The target, a bacterial endonuclease domain-containing protein: MTKAEACLWKYALRAGQMMGYRFRRQRPALQYIADFLCKELKLVIEVDGITHQCDETGEKDKRKTRDLENAGFKVIRFTDEDVLKNMSGVVERIERVVEAMGRSAPPPNPRQQGTVGGCRRLDE

The starting design, a 68-residue minibinder: PFDYDKYASSPYSTIERISEFLDYLEDKYPDEEDKLYEGRPVSPIFLKNLIREIKNFLRFLIKVILAQ

Computed backbone of the complex, before any changes:
């Protein structure tokens, strides 16, 4: 897991802190592995690293996004730089997407309370 | 057209079971799984249970793969 992925997980996604929705790390979606997946919303969040040959990576990313969207997933992408240098903007973008998807779905589950201190321990 | 019987016999069914197993681990061992992801030491009891469950899951996967 990259530094950017670890930061996004810790500060935005773990323990239901994104508006009560449960995100999972490194989960399959179709034939792909999603960096972050909310199964309840069918929302995929990808953090794209910098590569030596961005053209090849860009084409694969476009195909992955197209396939996932055709199967009913919503896909949003950020760069490592977005996450590391503009976490607040990343969080706002995710919040807006989650809010929009939540309006067409049942109310989100409250934060899980079965694990005492789980959110706080996962924050650390 | 999505046929559940066709889907259930496909590689996606196996992959979905792996995903559900990871969800189970994360929900059952939330603090210890984060330690494992971060490379920090996990408790001996968690490690023993994780190894046992991984071995059982691998036996299941091998059966599914060999049936292909």
């Amino acid at each position: 897991m990259t530094k950017a992925e670890a930061c996004l997980w810790k500060y935005a996604l773990r323990a239901g802190q994104m508006m009560g929705y449960r995100f999972r790390r490194q989960r399959p979606a179709l034939q792909y592995i999603a960096d972050f997946l909310c199964k309840e919303l069918k929302l995929v969040i990808e953090v794209d690293g910098i590569t030596h040959q961005c053209d090849e990576t860009g084409e694969k990313d476009k195909r992955k996004t197209r396939d996932l969207e055709n199967a009913g997933f919503k896909v949003i992408r950020f760069t490592d730089e977005d996450v590391l240098k503009n976490m607040s903007g990343v969080v706002e973008r995710i919040e807006r997407v989650v809010e929009a998807m939540g309006r067409s779905a049942p109310p989100p589950n409250p934060r899980q309370q079965g694990t005492v201190g789980g959110c706080r321990r996962l924050d650390e | 057209p999505f046929d559940y019987d066709k889907y259930a016999s496909s590689p996606y069914s196996t992959i979905e079971r792996i995903s559900e197993f990871l969800d189970y681990l994360e929900d059952k061992y939330p603090d210890e799984e984060d330690k494992l992801y971060e490379g920090r030491p996990v408790s001996p009891i968690f490690l023993k249970n994780l190894i046992r469950e991984i071995k059982n899951f691998l036996r299941f996967l091998i059966k599914v793969i060999l049936a292909q």

The site centred on a target strand running from Arg24 to Pro28, with Arg22 and Lys39 nearby. The binder's second helix presented Asp23, Glu26 and Asp27 to this positively charged patch, while its Ile15 and Ser19 lay against Pro28. From the third helix, Asp34 and Tyr37 met the target's Arg25.

All structures and outcomes here were computed, with each predicted complex judged at its interface, and none was measured. Each mutant was compared with its parent, the best design up to that point.

## Mutant 1: position 27

Asp27→Asn was predicted to be harmful. In the parent, this second-helix aspartate formed salt bridges with the target's Arg22 and Arg24. The mutant could not be placed reliably, but asparagine keeps roughly the same shape without the charge, suggesting that the charge mattered.

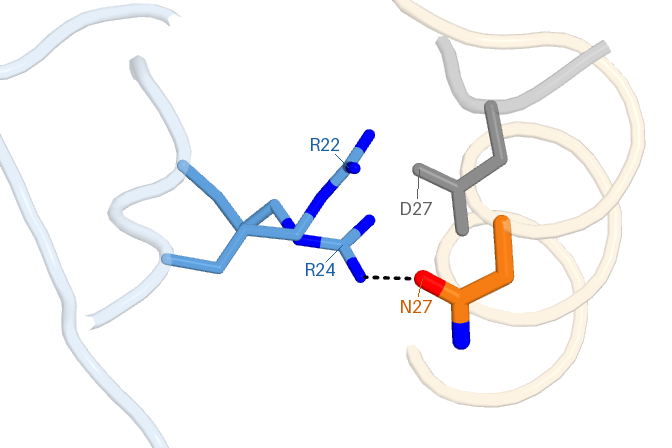
Asp27→Asn beside the target's Arg22 and Arg24, with the old side chain gray, the new one orange and target residues blue. In every panel, a dashed line is a polar contact in that particular model; the text counts only contacts that most of the models share.

## Mutant 2: position 37

With Tyr37→Trp, the modelled interface improved greatly. Tyrosine had rested against the target's Arg25, whereas tryptophan also reached Met1 and Gln26, probably thanks to its broader ring system. The binder settled differently too: its Glu20 gained a salt bridge to Lys39, and its Glu26 picked up Trp9 and Arg25. This mutant became the parent.

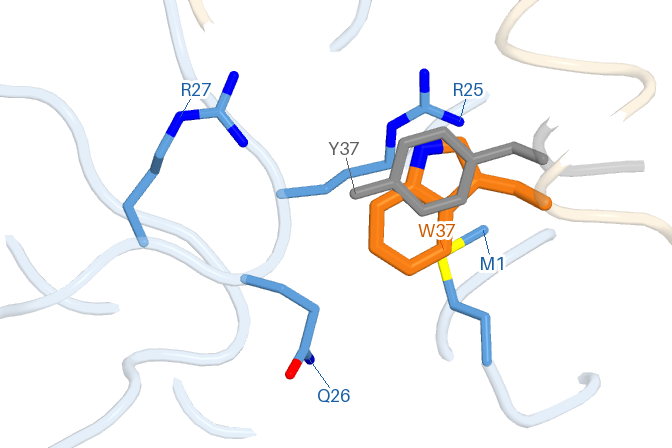
Tyr37→Trp with the target's Met1, Arg25, Gln26 and Arg27.

## Mutant 3: position 37

The Trp37→Phe mutant was predicted to bind far more weakly. Tryptophan's contacts with the target's Met1, Arg25 and Gln26 gave way to an uncertain binding arrangement. Being aromatic was apparently not enough, perhaps because the smaller ring could not span that surface.

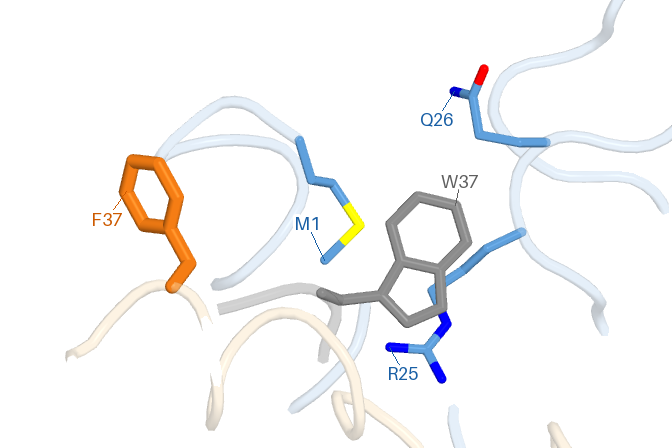
Trp37→Phe laid onto the parent's pose, near the target's Met1, Arg25 and Gln26.

## Mutant 4: position 19

Ser19→Asn made the modelled interface deteriorate sharply. Serine had sat against the target's Pro28 and hydrogen-bonded to Lys39. Asparagine stayed against Pro28 and bonded to its backbone, but lost Lys39. The small hydroxyl seems to have suited this spot better than a longer amide.

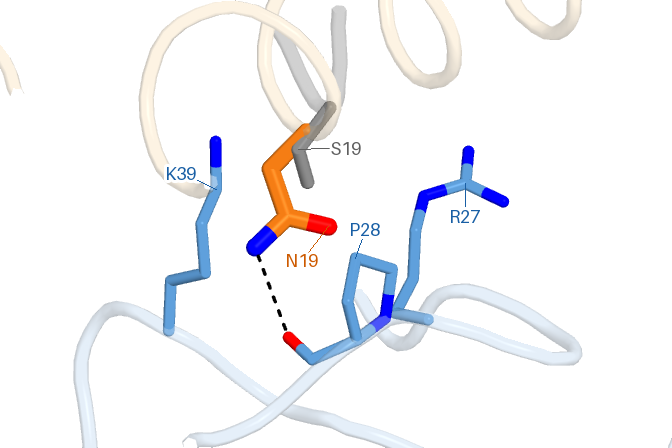
Ser19→Asn with the target's Arg27, Pro28 and Lys39.

## Mutant 5: positions 36, 37 and 44

Together, Leu36→Ile, Trp37→Phe and Pro44→Lys were predicted to be very harmful. The binder's Leu36 and Pro44 had made no consistent contact with the target, and the mutant found no dependable position. Since Phe37 alone had fared similarly, losing tryptophan could account for the result.

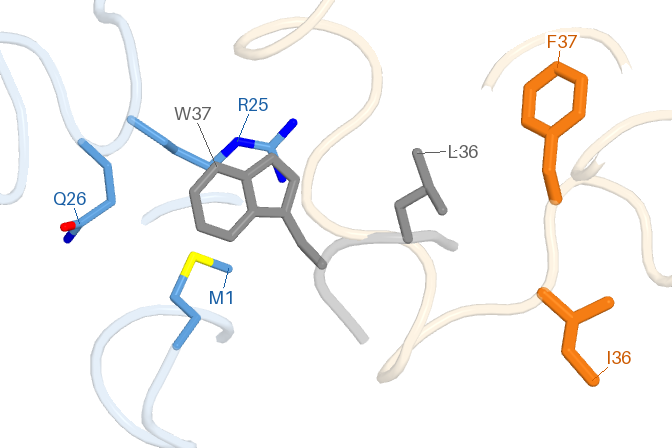
Trp37→Phe and Leu36→Ile laid onto the parent's pose, with the target's Met1, Arg25 and Gln26.

## Mutant 6: positions 9, 28 and 33

The combination of Ser9→Asn, Lys28→Arg and Glu33→Ile was predicted to be helpful. Binder position 9, in a loop, had no lasting target contact before or after. Arg28 newly brushed the target's Cys119 and Leu122, while Ile33 grazed Arg25 as glutamate had. Such light contacts did not explain the gain or single out a replacement. All three were carried into the new parent.

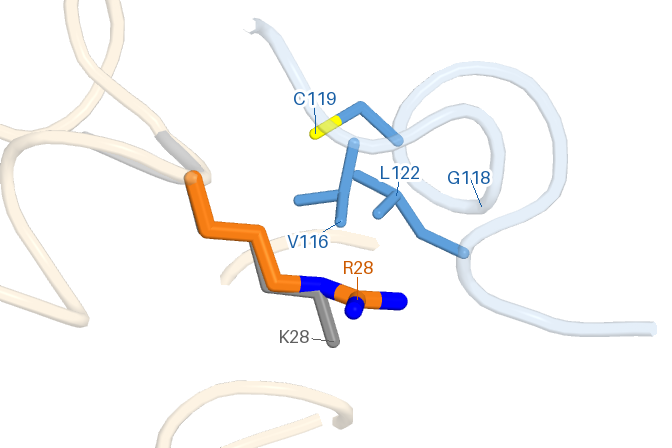
Lys28→Arg with the old binder laid onto the new pose, near the target's Val116, Gly118, Cys119 and Leu122.

## Mutant 7: positions 23, 27 and 33

Predicted binding became much weaker with Asp23→Ser, Asp27→Asn and Ile33→Gln. The aspartates had between them paired with the target's Arg22, Arg24, Arg27 and Lys39, while Ile33 was peripheral. The mutant's placement was unresolved, though removing so much negative charge opposite a basic patch was a plausible cause.

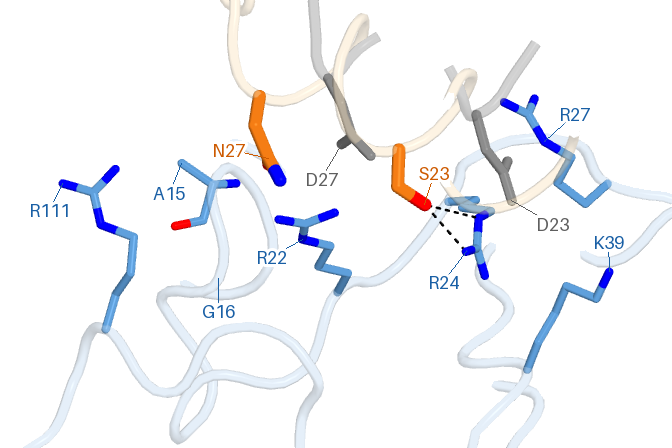
Asp23→Ser and Asp27→Asn amid target residues including Arg22, Arg24, Arg27 and Lys39.

## Mutant 8: position 29

After Tyr29→Lys, the modelled interface deteriorated badly, and no trustworthy complex emerged. This binder loop residue had no persistent contact with the target, so the contacts offered no explanation. Tyrosine may have supported the binder's own shape, or the added positive charge may have been unwelcome.

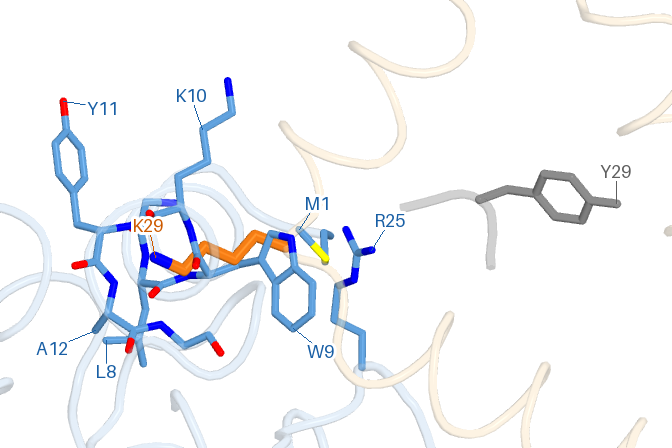
Tyr29→Lys laid onto the parent's pose, with target residues including Met1, Trp9, Lys10 and Arg25.

## Mutant 9: positions 23, 26 and 38

Asp23→Glu, Glu26→Ser and Glu38→Asn were predicted to do great harm as a set. The binder's Glu26 had touched Trp9 and formed salt bridges with Arg24, Arg25 and Arg27, and its Glu38 had paired with Lys10. Both charges disappeared while the acid at 23 lengthened. With the resulting pose uncertain, the blame could not be divided.

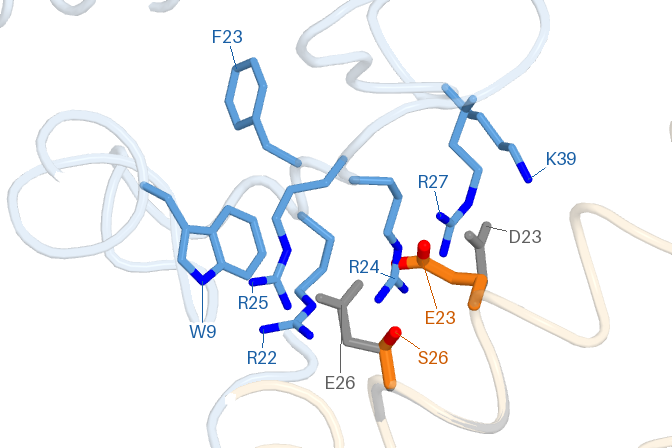
Asp23→Glu and Glu26→Ser laid onto the parent's pose, with target residues including Trp9, Arg24, Arg25, Arg27 and Lys39.

## Mutant 10: position 15

The Ile15→Phe mutant was predicted to bind more weakly. Both side chains lay against the target's Pro28, so the extra bulk brought no new partner. A rigid aromatic ring may have fitted this small nonpolar contact less comfortably than a branched aliphatic group.

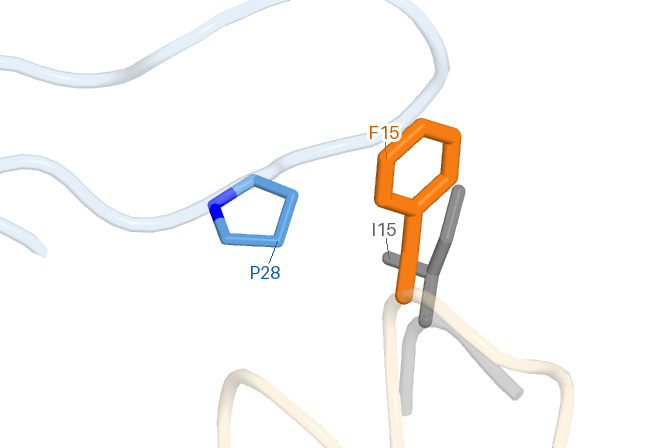
Ile15→Phe against the target's Pro28.

## Mutant 11: positions 15, 26 and 38

Ile15→Gln, Glu26→Thr and Glu38→Asp left the modelled interface much worse. The binder moved, although its Gln15 still met the target's Pro28. Thr26 only skimmed Arg24 and Arg27, without glutamate's salt bridges, and the shorter Asp38 no longer held Lys10. Lost charge pairing was a likely cause, but no replacement was isolated.

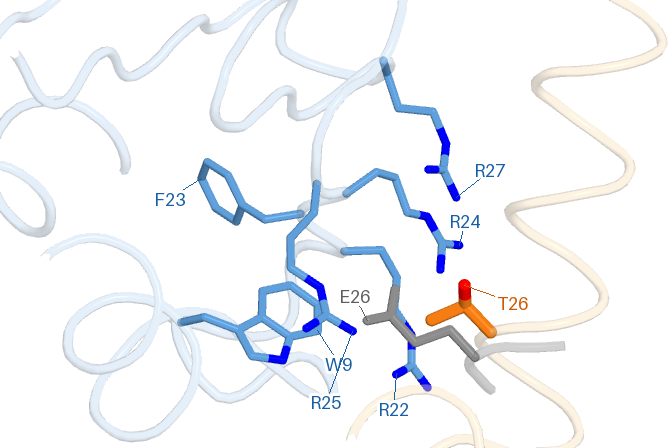
Glu26→Thr with target residues including Trp9, Arg24, Arg25 and Arg27.

## Mutant 12: position 49

Asn49→Arg was predicted to be harmless, with no real gain. Neither residue engaged the target consistently from the binder's fourth helix, which probably explains why a long, positive side chain was tolerated. The parent was kept.

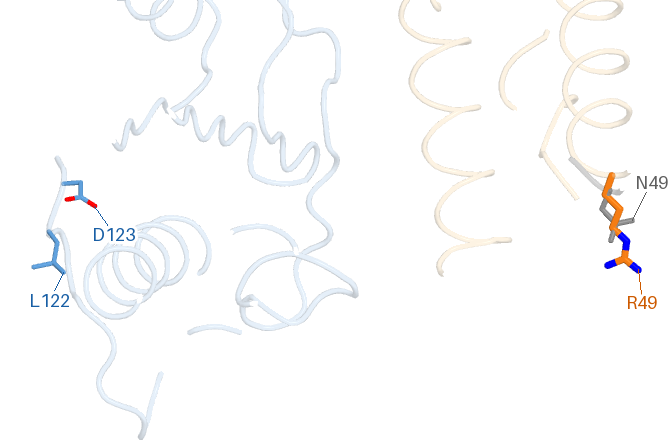
Asn49→Arg with the target's Leu122 and Asp123.

## Mutant 13: positions 20, 23 and 49

With Glu20→Lys, Asp23→Glu and Asn49→Asp, the binder was predicted to bind far more weakly. Its Glu20 had paired with the target's Lys39, so lysine there could have turned attraction into repulsion. The longer acid at 23 might also have disturbed neighbouring salt bridges, while position 49 had been outside the interface. The model was too uncertain to test these ideas.

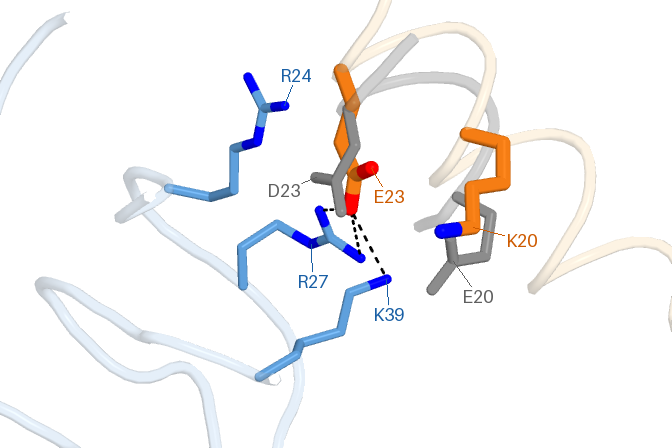
Asp23→Glu and Glu20→Lys with the target's Arg24, Arg27 and Lys39.

## Mutant 14: position 15

The modelled interface was essentially unchanged by Ile15→Val. Valine kept the contact with the target's Pro28 despite being a carbon smaller. Taken with the phenylalanine result, this suggested that a compact, branched side chain sufficed. The parent retained isoleucine.

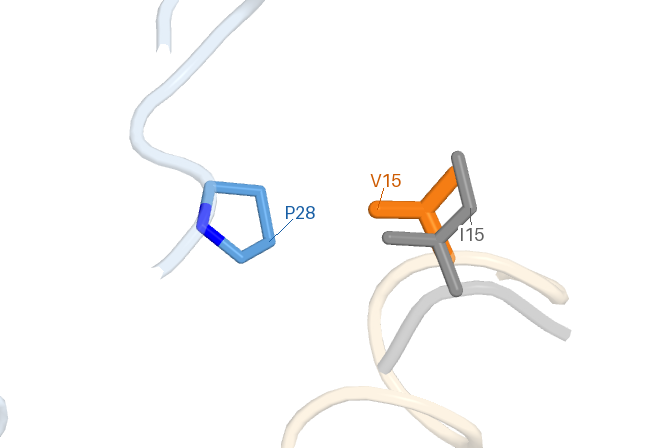
Ile15→Val against the target's Pro28.

## Mutant 15: position 23

On its own, Asp23→Ser was predicted to be harmful. Serine still touched the target's Arg24 and hydrogen-bonded to Arg27, but the salt bridges to Arg24, Arg27 and Lys39 were gone. The binder's Ser19 also switched from Lys39 to Arg27, and its Leu22 lost hold of Arg27. A neutral hydroxyl appeared to be only a partial substitute for the acid.

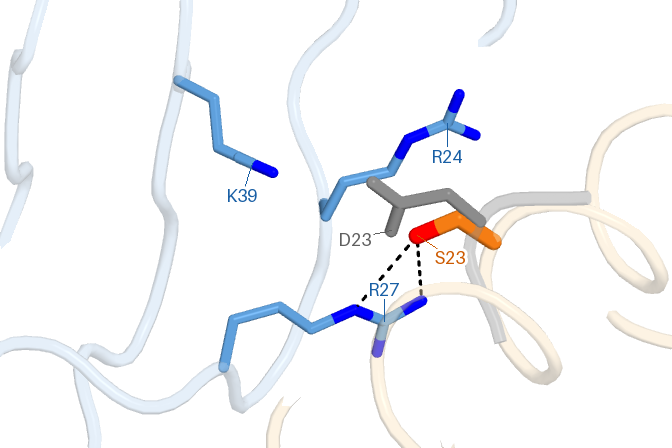
Asp23→Ser with the target's Arg24, Arg27 and Lys39.

## Mutant 16: position 34

Asp34→Met caused the modelled interface to deteriorate severely. This third-helix aspartate had hydrogen-bonded to the target's Trp9 and formed salt bridges with Arg14 and Arg25, whereas methionine merely brushed those arginines. The binder's Glu26 also lost Trp9, and its Asp31 lost Arg14, suggesting that Asp34 had steadied the surrounding contacts.

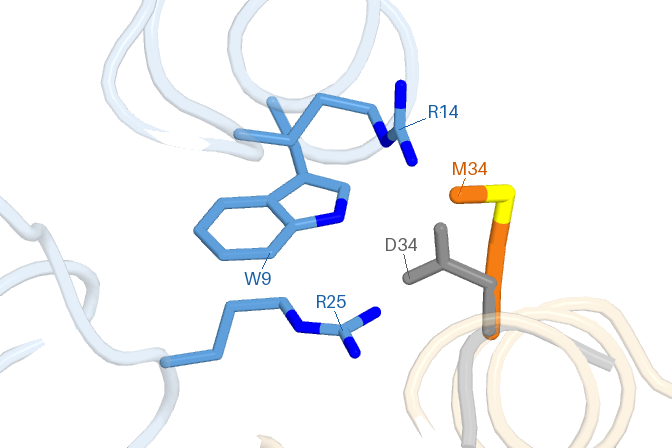
Asp34→Met with the target's Trp9, Arg14 and Arg25.

## Mutant 17: position 27

Asp27→Trp was predicted to be very harmful, and the binder had no convincing placement. Tryptophan can stack against arginine, but it cannot reproduce aspartate's salt bridges to the target's Arg22 and Arg24. As with asparagine, lost charge was the likely problem, perhaps compounded here by bulk.

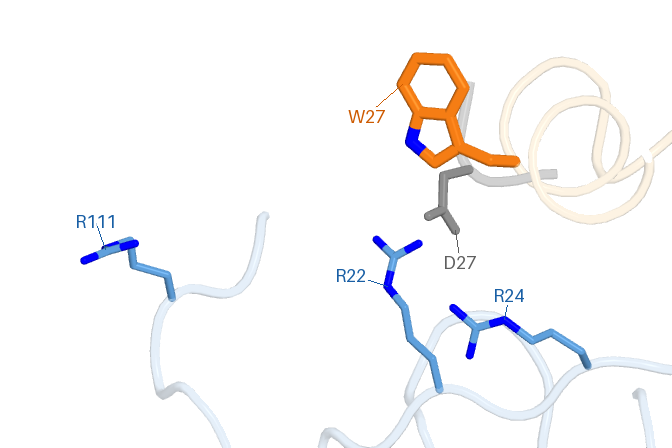
Asp27→Trp with the target's Arg22, Arg24 and Arg111.

## Mutant 18: positions 19, 22 and 26

Far weaker binding was predicted for Ser19→Tyr, Leu22→Tyr and Glu26→Asn. In the parent, Ser19 had met the target's Pro28 and Lys39, and Leu22 had leaned on Arg27 and made a backbone hydrogen bond with it. Large rings may have crowded these contacts just as position 26 lost its charge, but the mutant's pose was too doubtful to tell.

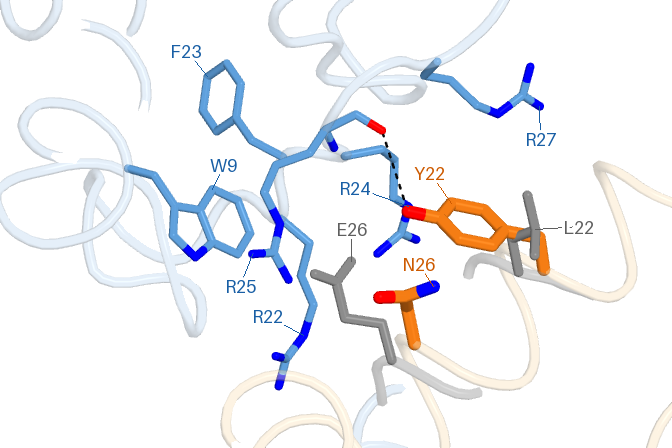
Glu26→Asn and Leu22→Tyr with target residues including Trp9, Arg24, Arg25 and Arg27.

## What the target wants

The best design was mutant 6, carrying Tyr37→Trp along with Ser9→Asn, Lys28→Arg and Glu33→Ile. Its interface was confidently modelled, and it was predicted to bind far more tightly than the starting design.

Its sequence: PFDYDKYANSPYSTIERISEFLDYLEDRYPDEIDKLWEGRPVSPIFLKNLIREIKNFLRFLIKVILAQ

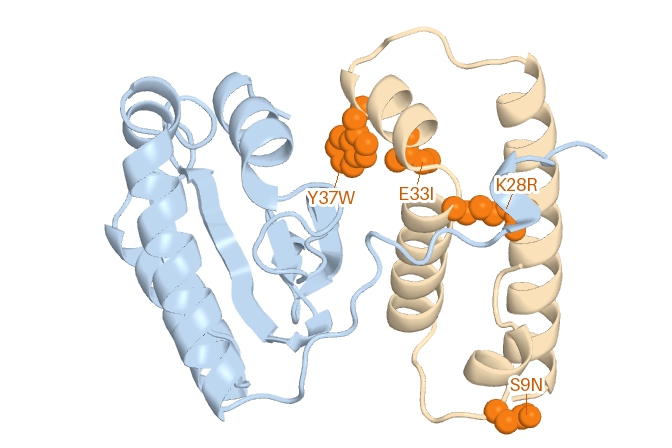
The final complex, with the target pale blue, the binder pale orange and side chains that differ from the start as orange spheres.

The predictions favored an acidic face on the binder's second and third helices, opposite the target's arginines and lysines. The evidence was clearest for aspartate at binder positions 23, 27 and 34, where single neutral replacements were harmful. Glu20, Glu26 and Glu38 also formed salt bridges but were changed only in combinations, and Asp31, paired with the target's Arg14, was never varied.

Alongside those charges, the models preferred tryptophan at binder position 37 to cover the target's Met1, Arg25 and Gln26. Near the target's Pro28, they favored a small serine at 19 and isoleucine or valine at 15, while the binder's Leu22 rested against Arg27. They argued against removing interface acids, shrinking the ring at 37, or adding bulk at 15 and 19. Binder position 49 tolerated arginine, but Tyr29 was best left in place despite its lack of consistent target contact.